Biochemist: The target is purine nucleoside phosphoramidase from Chlamydiota, and the binder is an antibody Fv, a VH paired with a VL, each numbered sequentially along its own chain.

Target: MVTIFEKIINKEVSATILYEDDLVIAIKDKFPKAPVHLLIISKKVIESFQEIEKNDLSIVGKMIEVSQKLAKEFKIEKAYRLLTNVGEDAGQSIFHLHFHLLGGRVMSEDVID

Starting design, VH and VL: VH: EVQLQQSGPVLVKPGASVKISCKASGYTFTDYAMHWVRQSNGKSLEWIGRISTNSGATSYKHNFKDKASLTVDKSSSTAYMELHSLTSEDSAVYYCARVVPPYWGQGTTLTVSS VL: QAVVTQESALTTSPGETVTLTCRSSTGAVTEDNYANWVQEKPDHLFTGLIAGTSDRNPGVPARFSGSLIGDKAALTITGAQTEDEAIYFCALYYNDLRVFGGGTKLTVL

Structures and binding effects here all come from computer models, not from measurements. The starting design is our first baseline. The first mutant changes two VL residues: Asp32 to Trp in CDR-L1 and Gly52 to Glu in CDR-L2. How does it do?

Structural biologist: Predicted binding is reduced. In the baseline, VL Asp32 forms a salt bridge with target Lys30, and the backbone of VL Gly52 hydrogen-bonds to target Ser14. The model can't place the mutant reliably, so its new contacts are unknown. One likely factor is that Trp has no negative charge to offer Lys30, but the two mutations can't be separated. The baseline stays.

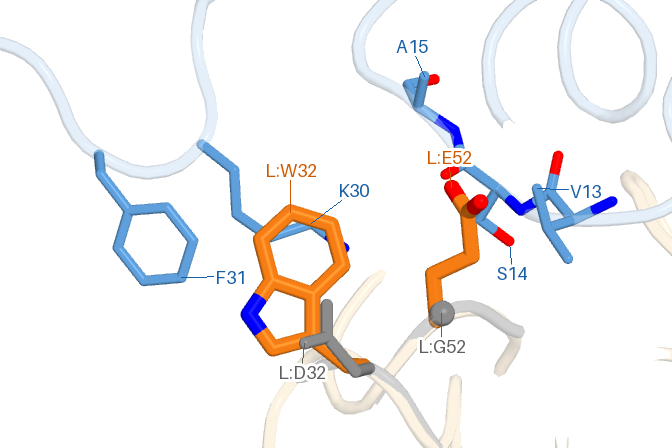
VL Asp32 to Trp and VL Gly52 to Glu near target Val13, Ser14 and Lys30, with old side chains gray, new ones orange and the target's residues blue. The close-ups each come from a single predicted structure, whose polar contacts are dashed; a bond that most other predictions lack is treated as absent in the text.

Biochemist: Next is a single mutation in CDR-H3, VH Val100 to Leu. What does one extra carbon do?

Structural biologist: It is predicted to be helpful. Val100 already sits against target Lys11, Val13 and Ser14, and Leu touches the same three residues. The larger hydrophobic side chain probably fills that contact better. The VL Gly52 backbone hydrogen bond to Ser14 disappears from the model, evidently without cancelling the gain. VH Leu100 joins the baseline.

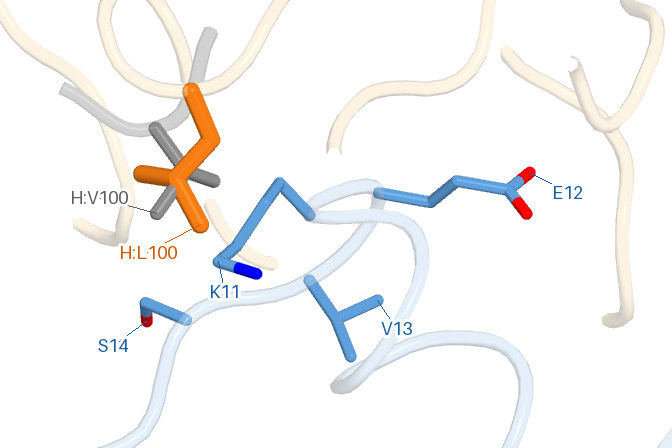
VH Val100 to Leu beside target Lys11, Glu12, Val13 and Ser14.

Biochemist: On that new baseline, a mutant combines VH Ser52 to Ile in CDR-H2 with VL Tyr34 to Pro in CDR-L1.

Structural biologist: This one is expected to be a much weaker binder. VH Ser52 hydrogen-bonds to target Asn10, while VL Tyr34 lies against target Val13 and Ser14. Ile can't make a side-chain hydrogen bond, and Pro has no aromatic ring, so either loss could contribute. With no dependable pose for the mutant, the share of each stays open. Neither mutation is kept.

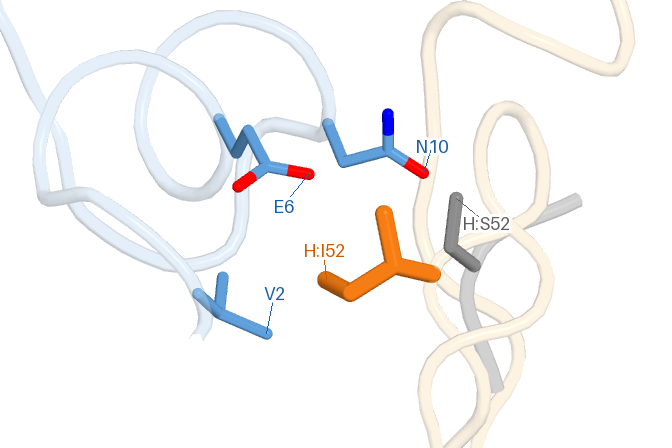
VH Ser52 to Ile near target Val2, Glu6 and Asn10.

Biochemist: Here is a gentler VL pair: Glu31 to Gln in CDR-L1 and Asp96 to Glu in CDR-L3.

Structural biologist: Predicted binding is essentially unchanged. Residue 31 has no steady contact with the target as either Glu or Gln. Asp96 forms a salt bridge with target Lys7; Glu96 still rests against that lysine, though the salt bridge is no longer seen. Keeping the negative charge near Lys7 may be why the swap is tolerated. The baseline stays as it was.

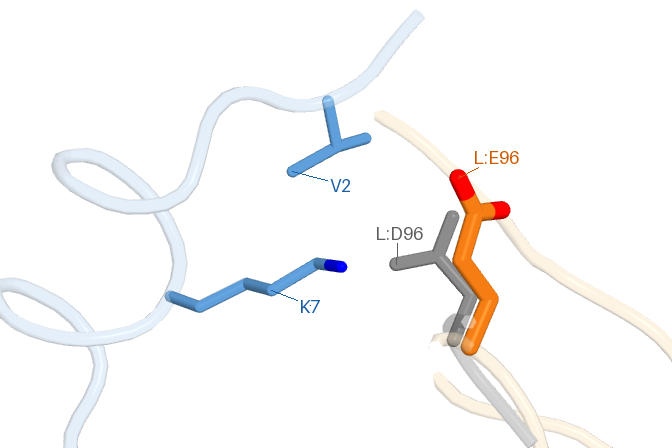
VL Asp96 to Glu near target Val2 and Lys7.

Biochemist: Now a pair across both chains, VH Arg50 to His in CDR-H2 and VL Asp32 to Asn in CDR-L1.

Structural biologist: The modelled interaction gets much weaker. Each original residue holds a salt bridge: VH Arg50 with target Glu12, and VL Asp32 with target Lys30. His is a weaker base than Arg and Asn is neutral, so lost charge pairing is a reasonable explanation. The mutant's pose is too uncertain to show what replaces those contacts, or which change matters more. Both are dropped.

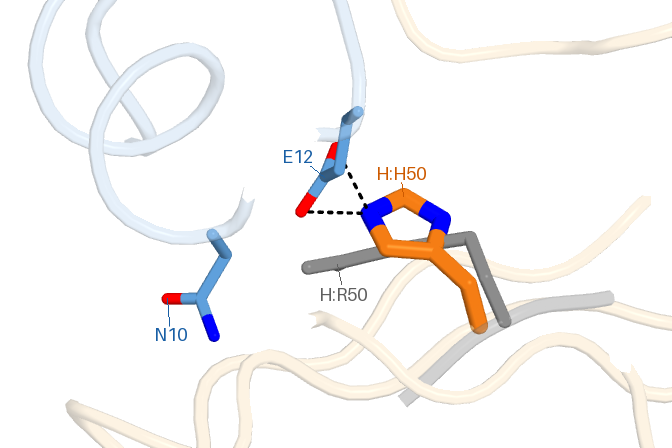
VH Arg50 to His near target Asn10 and Glu12.

Biochemist: What about VH Thr53 to Ile in CDR-H2 together with VL Gly52 to Arg in CDR-L2?

Structural biologist: That pair is predicted to be very harmful. The original contacts don't explain such a large drop: VH Thr53 only grazes target Asn10, and VL Gly52 only grazes target Ser14. Going from Gly to Arg adds a great deal of bulk, which may be hard to fit, but the model gives no trustworthy pose to check. The baseline is kept.

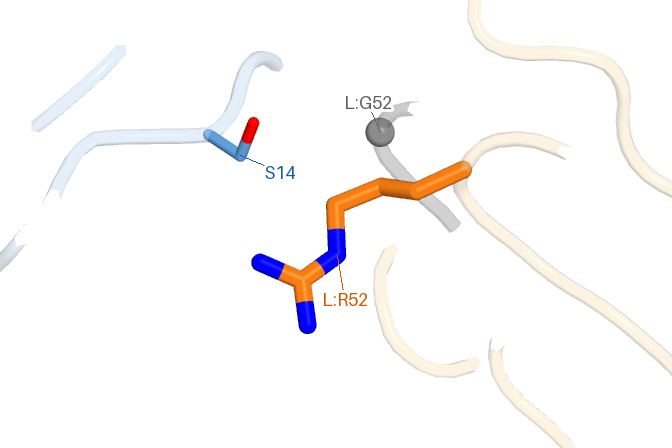
VL Gly52 to Arg near target Ser14.

Biochemist: Then a single mutation in CDR-H1, VH Tyr32 to Glu. It would bring a negative charge to a region containing Lys11.

Structural biologist: Even so, it is expected to reduce affinity severely. VH Tyr32 lays its side chain against target Lys11. Glu has the opposite charge to lysine but no aromatic ring, and the likeliest reading is that the charge doesn't make up for the lost ring. The mutant itself has no reliable pose. Tyr32 remains.

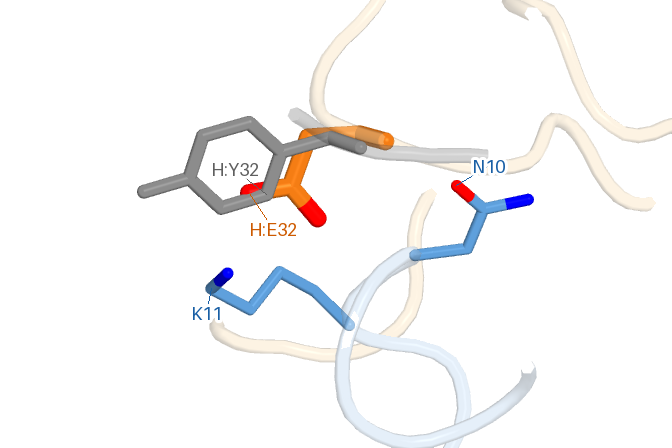
VH Tyr32 to Glu near target Asn10 and Lys11.

Biochemist: In CDR-L2, the next mutant has VL Asp55 to Ser.

Structural biologist: The mutation looks harmless, with no real change in predicted binding. Asp55 makes only slight contact with target Ser14, and Ser55 makes no steady contact at all. With so little at stake, a neutral result is unsurprising. It isn't carried forward.

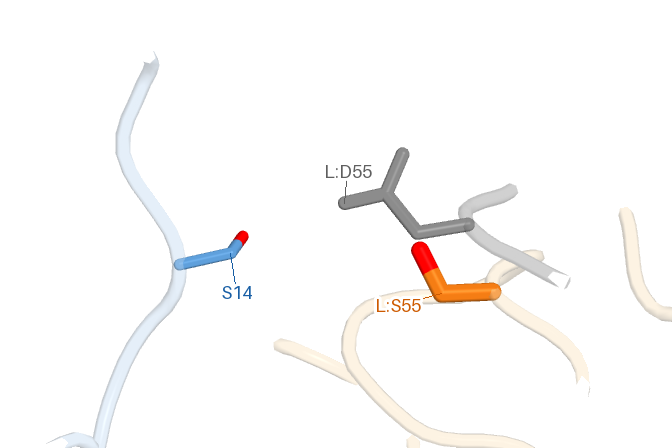
VL Asp55 to Ser near target Ser14.

Biochemist: VL Arg98 to Lys, in CDR-L3, keeps the positive charge. Does the interface notice?

Structural biologist: The contacts shift, but the predicted strength stays about the same. Arg98's side chain hydrogen-bonds to the backbone of target Glu12, and Lys98 has no steady contact. VL Tyr34 also loses Ser14, and VL Tyr93 loses its hydrogen bond to Lys7. Meanwhile VH Leu100 gains a backbone hydrogen bond with Lys11 and contact with Glu12, and VH Arg50 reaches Val2. Those gains may offset the losses. Arg98 stays in the baseline.

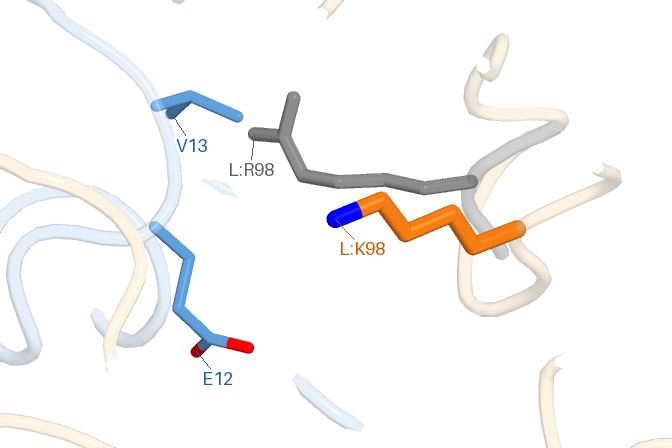
VL Arg98 to Lys near target Glu12 and Val13.

Biochemist: Back in CDR-H1, VH His35 to Lys puts a full positive charge near Glu12.

Structural biologist: It is predicted to be strongly harmful, despite the seemingly favorable charge. In the baseline, His35 just grazes target Glu12, which doesn't account for so large a loss. Nor is there a dependable mutant pose to show where the lysine goes. An opposite charge nearby is evidently not enough. His35 is retained.

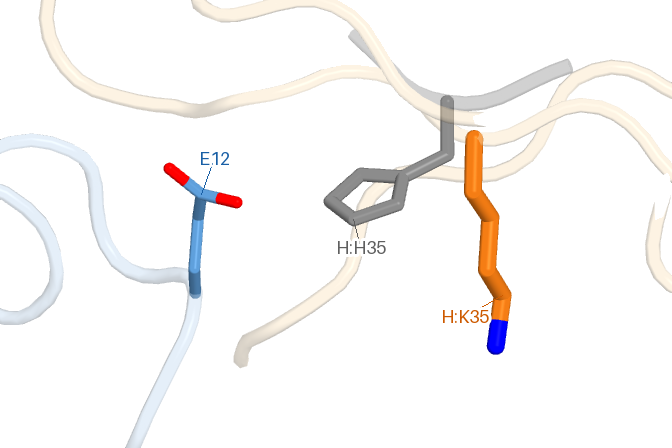
VH His35 to Lys near target Glu12.

Biochemist: VL position 55 again, this time Asp to Ile.

Structural biologist: No meaningful change is predicted. Ile55 touches target Ser14 as lightly as Asp55 does. Elsewhere, VH Ser52 gains a hydrogen bond to target Glu6, and VH Asp31 is no longer close to the like-charged Glu20. Neither shift brings a clear benefit. Together with the Ser mutant, this suggests that the side chain at VL 55 matters little. Asp55 stays.

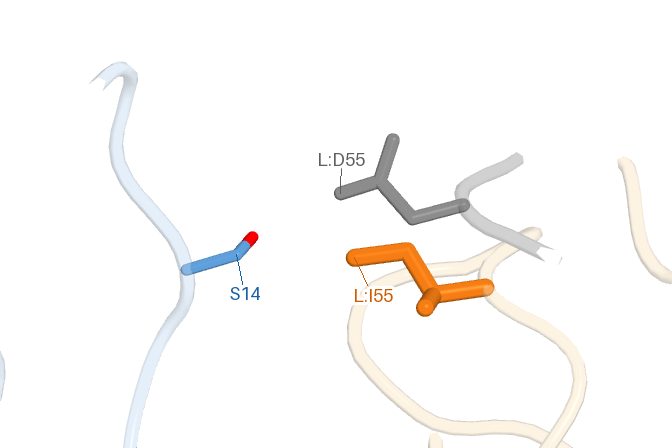
VL Asp55 to Ile near target Ser14.

Biochemist: And VH His35 with an aromatic replacement, Tyr?

Structural biologist: Affinity is expected to hold steady. Tyr35 hydrogen-bonds to target Glu12 and lies against it, where His35 barely made contact. On paper that is a better set of contacts, yet it earns no predicted gain, and the contacts don't say why. The position appears to accept Tyr far more readily than Lys. The baseline keeps His.

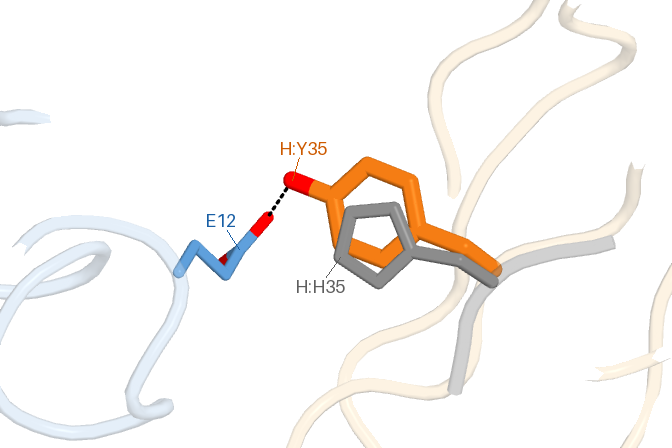
VH His35 to Tyr near target Glu12.

Biochemist: Let's return to CDR-H3, with VH Leu100 to His.

Structural biologist: The mutant is expected to be a weaker binder. Leu100 rests on target Lys11, Val13 and Ser14; His100 only grazes Lys11 and Ser14 and loses Val13. A more polar side chain probably suits this partly hydrophobic contact less well. VH Ser52 also loses its hydrogen bond to Asn10, and VH Val99 its contact with Glu12, while VH Arg50 picks up Val2. Leu100 is kept.

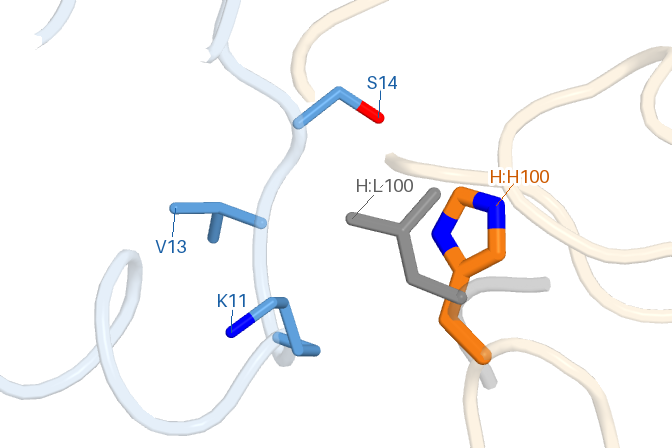
VH Leu100 to His near target Lys11, Val13 and Ser14.

Biochemist: In CDR-L3, VL Tyr93 to Thr swaps a large aromatic side chain for a small one.

Structural biologist: Predicted binding is improved, even though contacts vanish. Tyr93 hydrogen-bonds to target Lys7 and touches both Lys7 and Val13, whereas Thr93 has no steady contact. VL Tyr34 also loses Ser14, and VL Arg98 its hydrogen bond to the Glu12 backbone. The contact list can't explain the gain; perhaps the smaller residue relieves crowding, but that is only a guess. VL Thr93 enters the baseline.

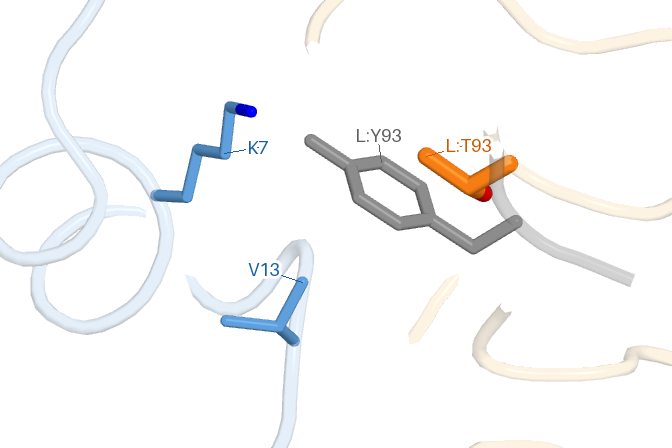
VL Tyr93 to Thr near target Lys7 and Val13.

Biochemist: With Thr93 in place, consider VH Leu100 to Trp combined with VL Tyr34 to Asp.

Structural biologist: A large loss of affinity is expected. VH Leu100 still covers target Lys11, Val13 and Ser14, and VL Tyr34 still leans on Val13. Trp may be too bulky for the first site, and Asp puts a charge where an aromatic ring met a hydrophobic residue. Without a reliable pose, the damage can't be divided between them. Both are rejected.

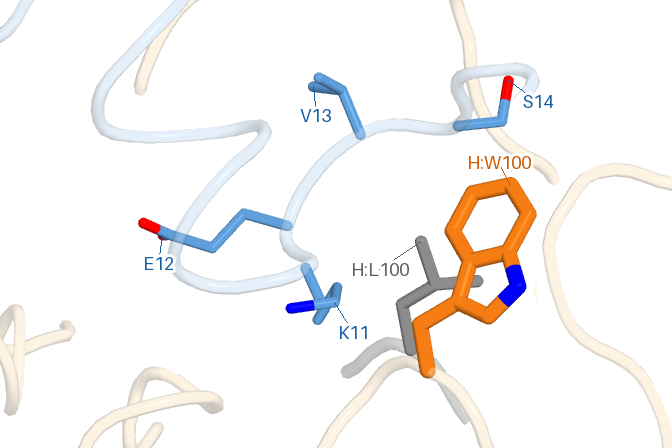
VH Leu100 to Trp near target Lys11, Glu12, Val13 and Ser14.

Biochemist: Then VH Leu100 to Phe by itself, hydrophobic but larger than Leu.

Structural biologist: The modelled interaction gets weaker. Phe100 keeps its contact with target Lys11 but loses Val13 and Ser14. VH Val99 also lets go of Glu12, and the VH Asn54 backbone loses its hydrogen bond to Asn10. Since Phe is hydrophobic too, size and shape probably matter here as well as greasiness. Leu100 stays.

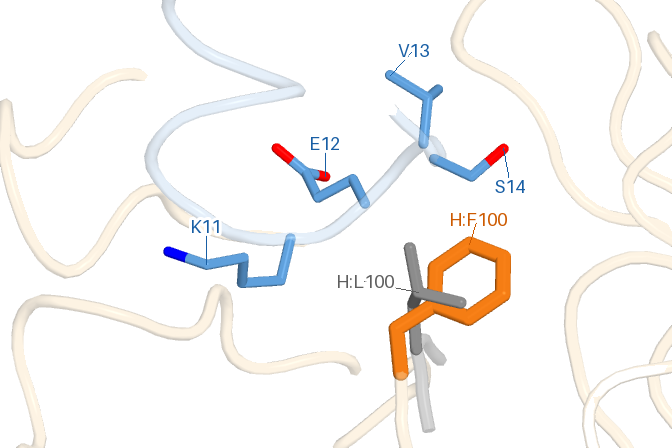
VH Leu100 to Phe near target Lys11, Glu12, Val13 and Ser14.

Biochemist: The next mutant pairs VH Asp31 to Tyr in CDR-H1 with VH Ala57 to Ser in CDR-H2.

Structural biologist: It is predicted to be a much stronger binder. Asp31 has a salt bridge with target Lys43 but also sits near Glu20, a like charge. Tyr31 gives up the salt bridge, lies against Glu20 and Asp21, and hydrogen-bonds to Lys11 through its backbone. Removing a negative charge from an acidic patch probably helps. VH His35 now rests on Glu12, although backbone hydrogen bonds from VH Thr30, Thr53 and Asn54 to Asn10 are lost. Ala57 only grazes Val2 and Glu6, and Ser57 has no steady contact, so Tyr31 is the likelier source of the gain, though it was never tested alone. Both mutations join the baseline.

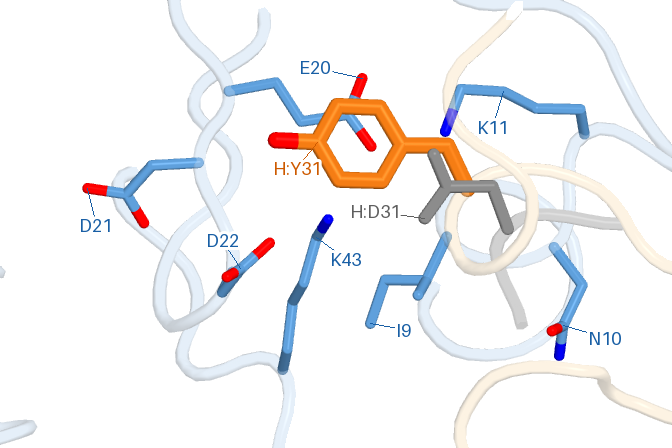
VH Asp31 to Tyr near target Lys11, Glu20, Asp21 and Lys43.

Biochemist: One more question about VH Tyr32: what if it becomes Phe, losing only the hydroxyl?

Structural biologist: Predicted binding is unchanged. Phe32 rests on target Lys11 just as Tyr32 does. Beside the severe loss with Glu, this suggests that the aromatic ring matters and the hydroxyl does not. The baseline keeps Tyr32.

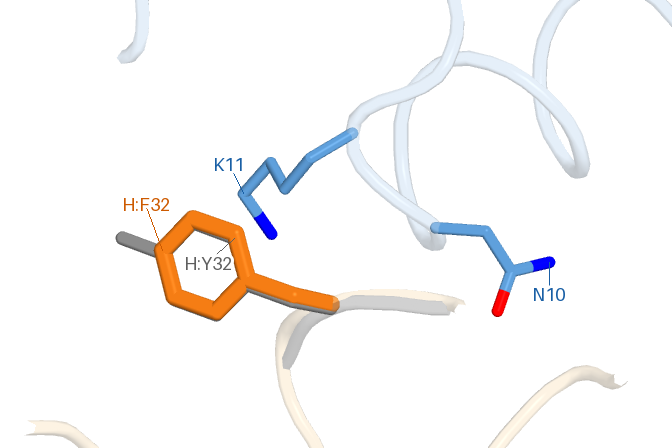
VH Tyr32 to Phe near target Asn10 and Lys11.

Biochemist: So which design comes out best overall?

Structural biologist: The baseline that carries VH Val100 to Leu, VL Tyr93 to Thr, VH Asp31 to Tyr and VH Ala57 to Ser. It is predicted to bind far more strongly than the starting design, with a confidently modelled interface.

Best design, VH and VL: VH: EVQLQQSGPVLVKPGASVKISCKASGYTFTYYAMHWVRQSNGKSLEWIGRISTNSGSTSYKHNFKDKASLTVDKSSSTAYMELHSLTSEDSAVYYCARVLPPYWGQGTTLTVSS VL: QAVVTQESALTTSPGETVTLTCRSSTGAVTEDNYANWVQEKPDHLFTGLIAGTSDRNPGVPARFSGSLIGDKAALTITGAQTEDEAIYFCALTYNDLRVFGGGTKLTVL

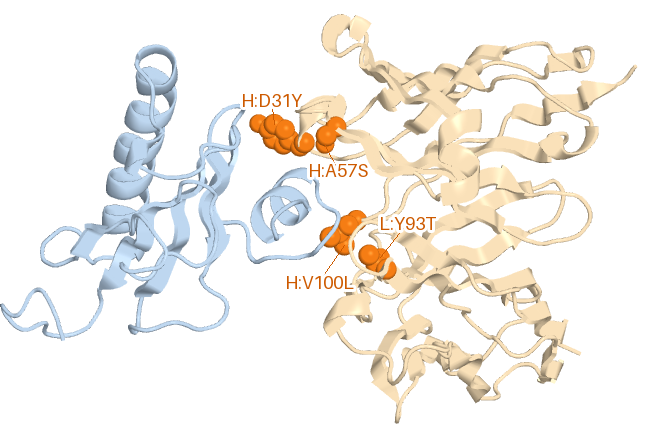
The whole final complex, with the target pale blue, the binder pale orange and the side chains that differ from the start shown as orange spheres.

Biochemist: What, then, does this target want from a binder?

Structural biologist: The predictions favor a VH-led interface centered on target Asn10 to Ser14. At VH 100, they favor a mid-sized aliphatic side chain: Leu beats Val, while His and Phe are worse and Trp fails in a pair. VH 32 needs an aromatic ring over Lys11, either Tyr or Phe, and not Glu. At VH 31, near Glu20 and Asp21, Tyr looks much better than Asp, with the caveat that Ser57 came along.

VH 35 accepts His or Tyr beside Glu12, but not Lys. It seems wise to keep VH Arg50 for its salt bridge with Glu12 and VH Ser52 for its hydrogen bond to Asn10, though their replacements failed only in pairs.

On VL, a negative charge at 96 suits Lys7, and Tyr34 is worth keeping against Val13, again on paired evidence. Asp32 is less certain: both mutants lacking it did worse, but each had a second mutation, and its salt bridge isn't among the final design's main contacts. VL 93 prefers Thr to Tyr, while 55 and 98 tolerate change. Avoid large or charged replacements at VL Gly52, at least until they are tested alone. Above all, don't judge a mutation by contact count or opposite charge alone: Thr93 helps while losing contacts, and Lys35 fails beside an acid.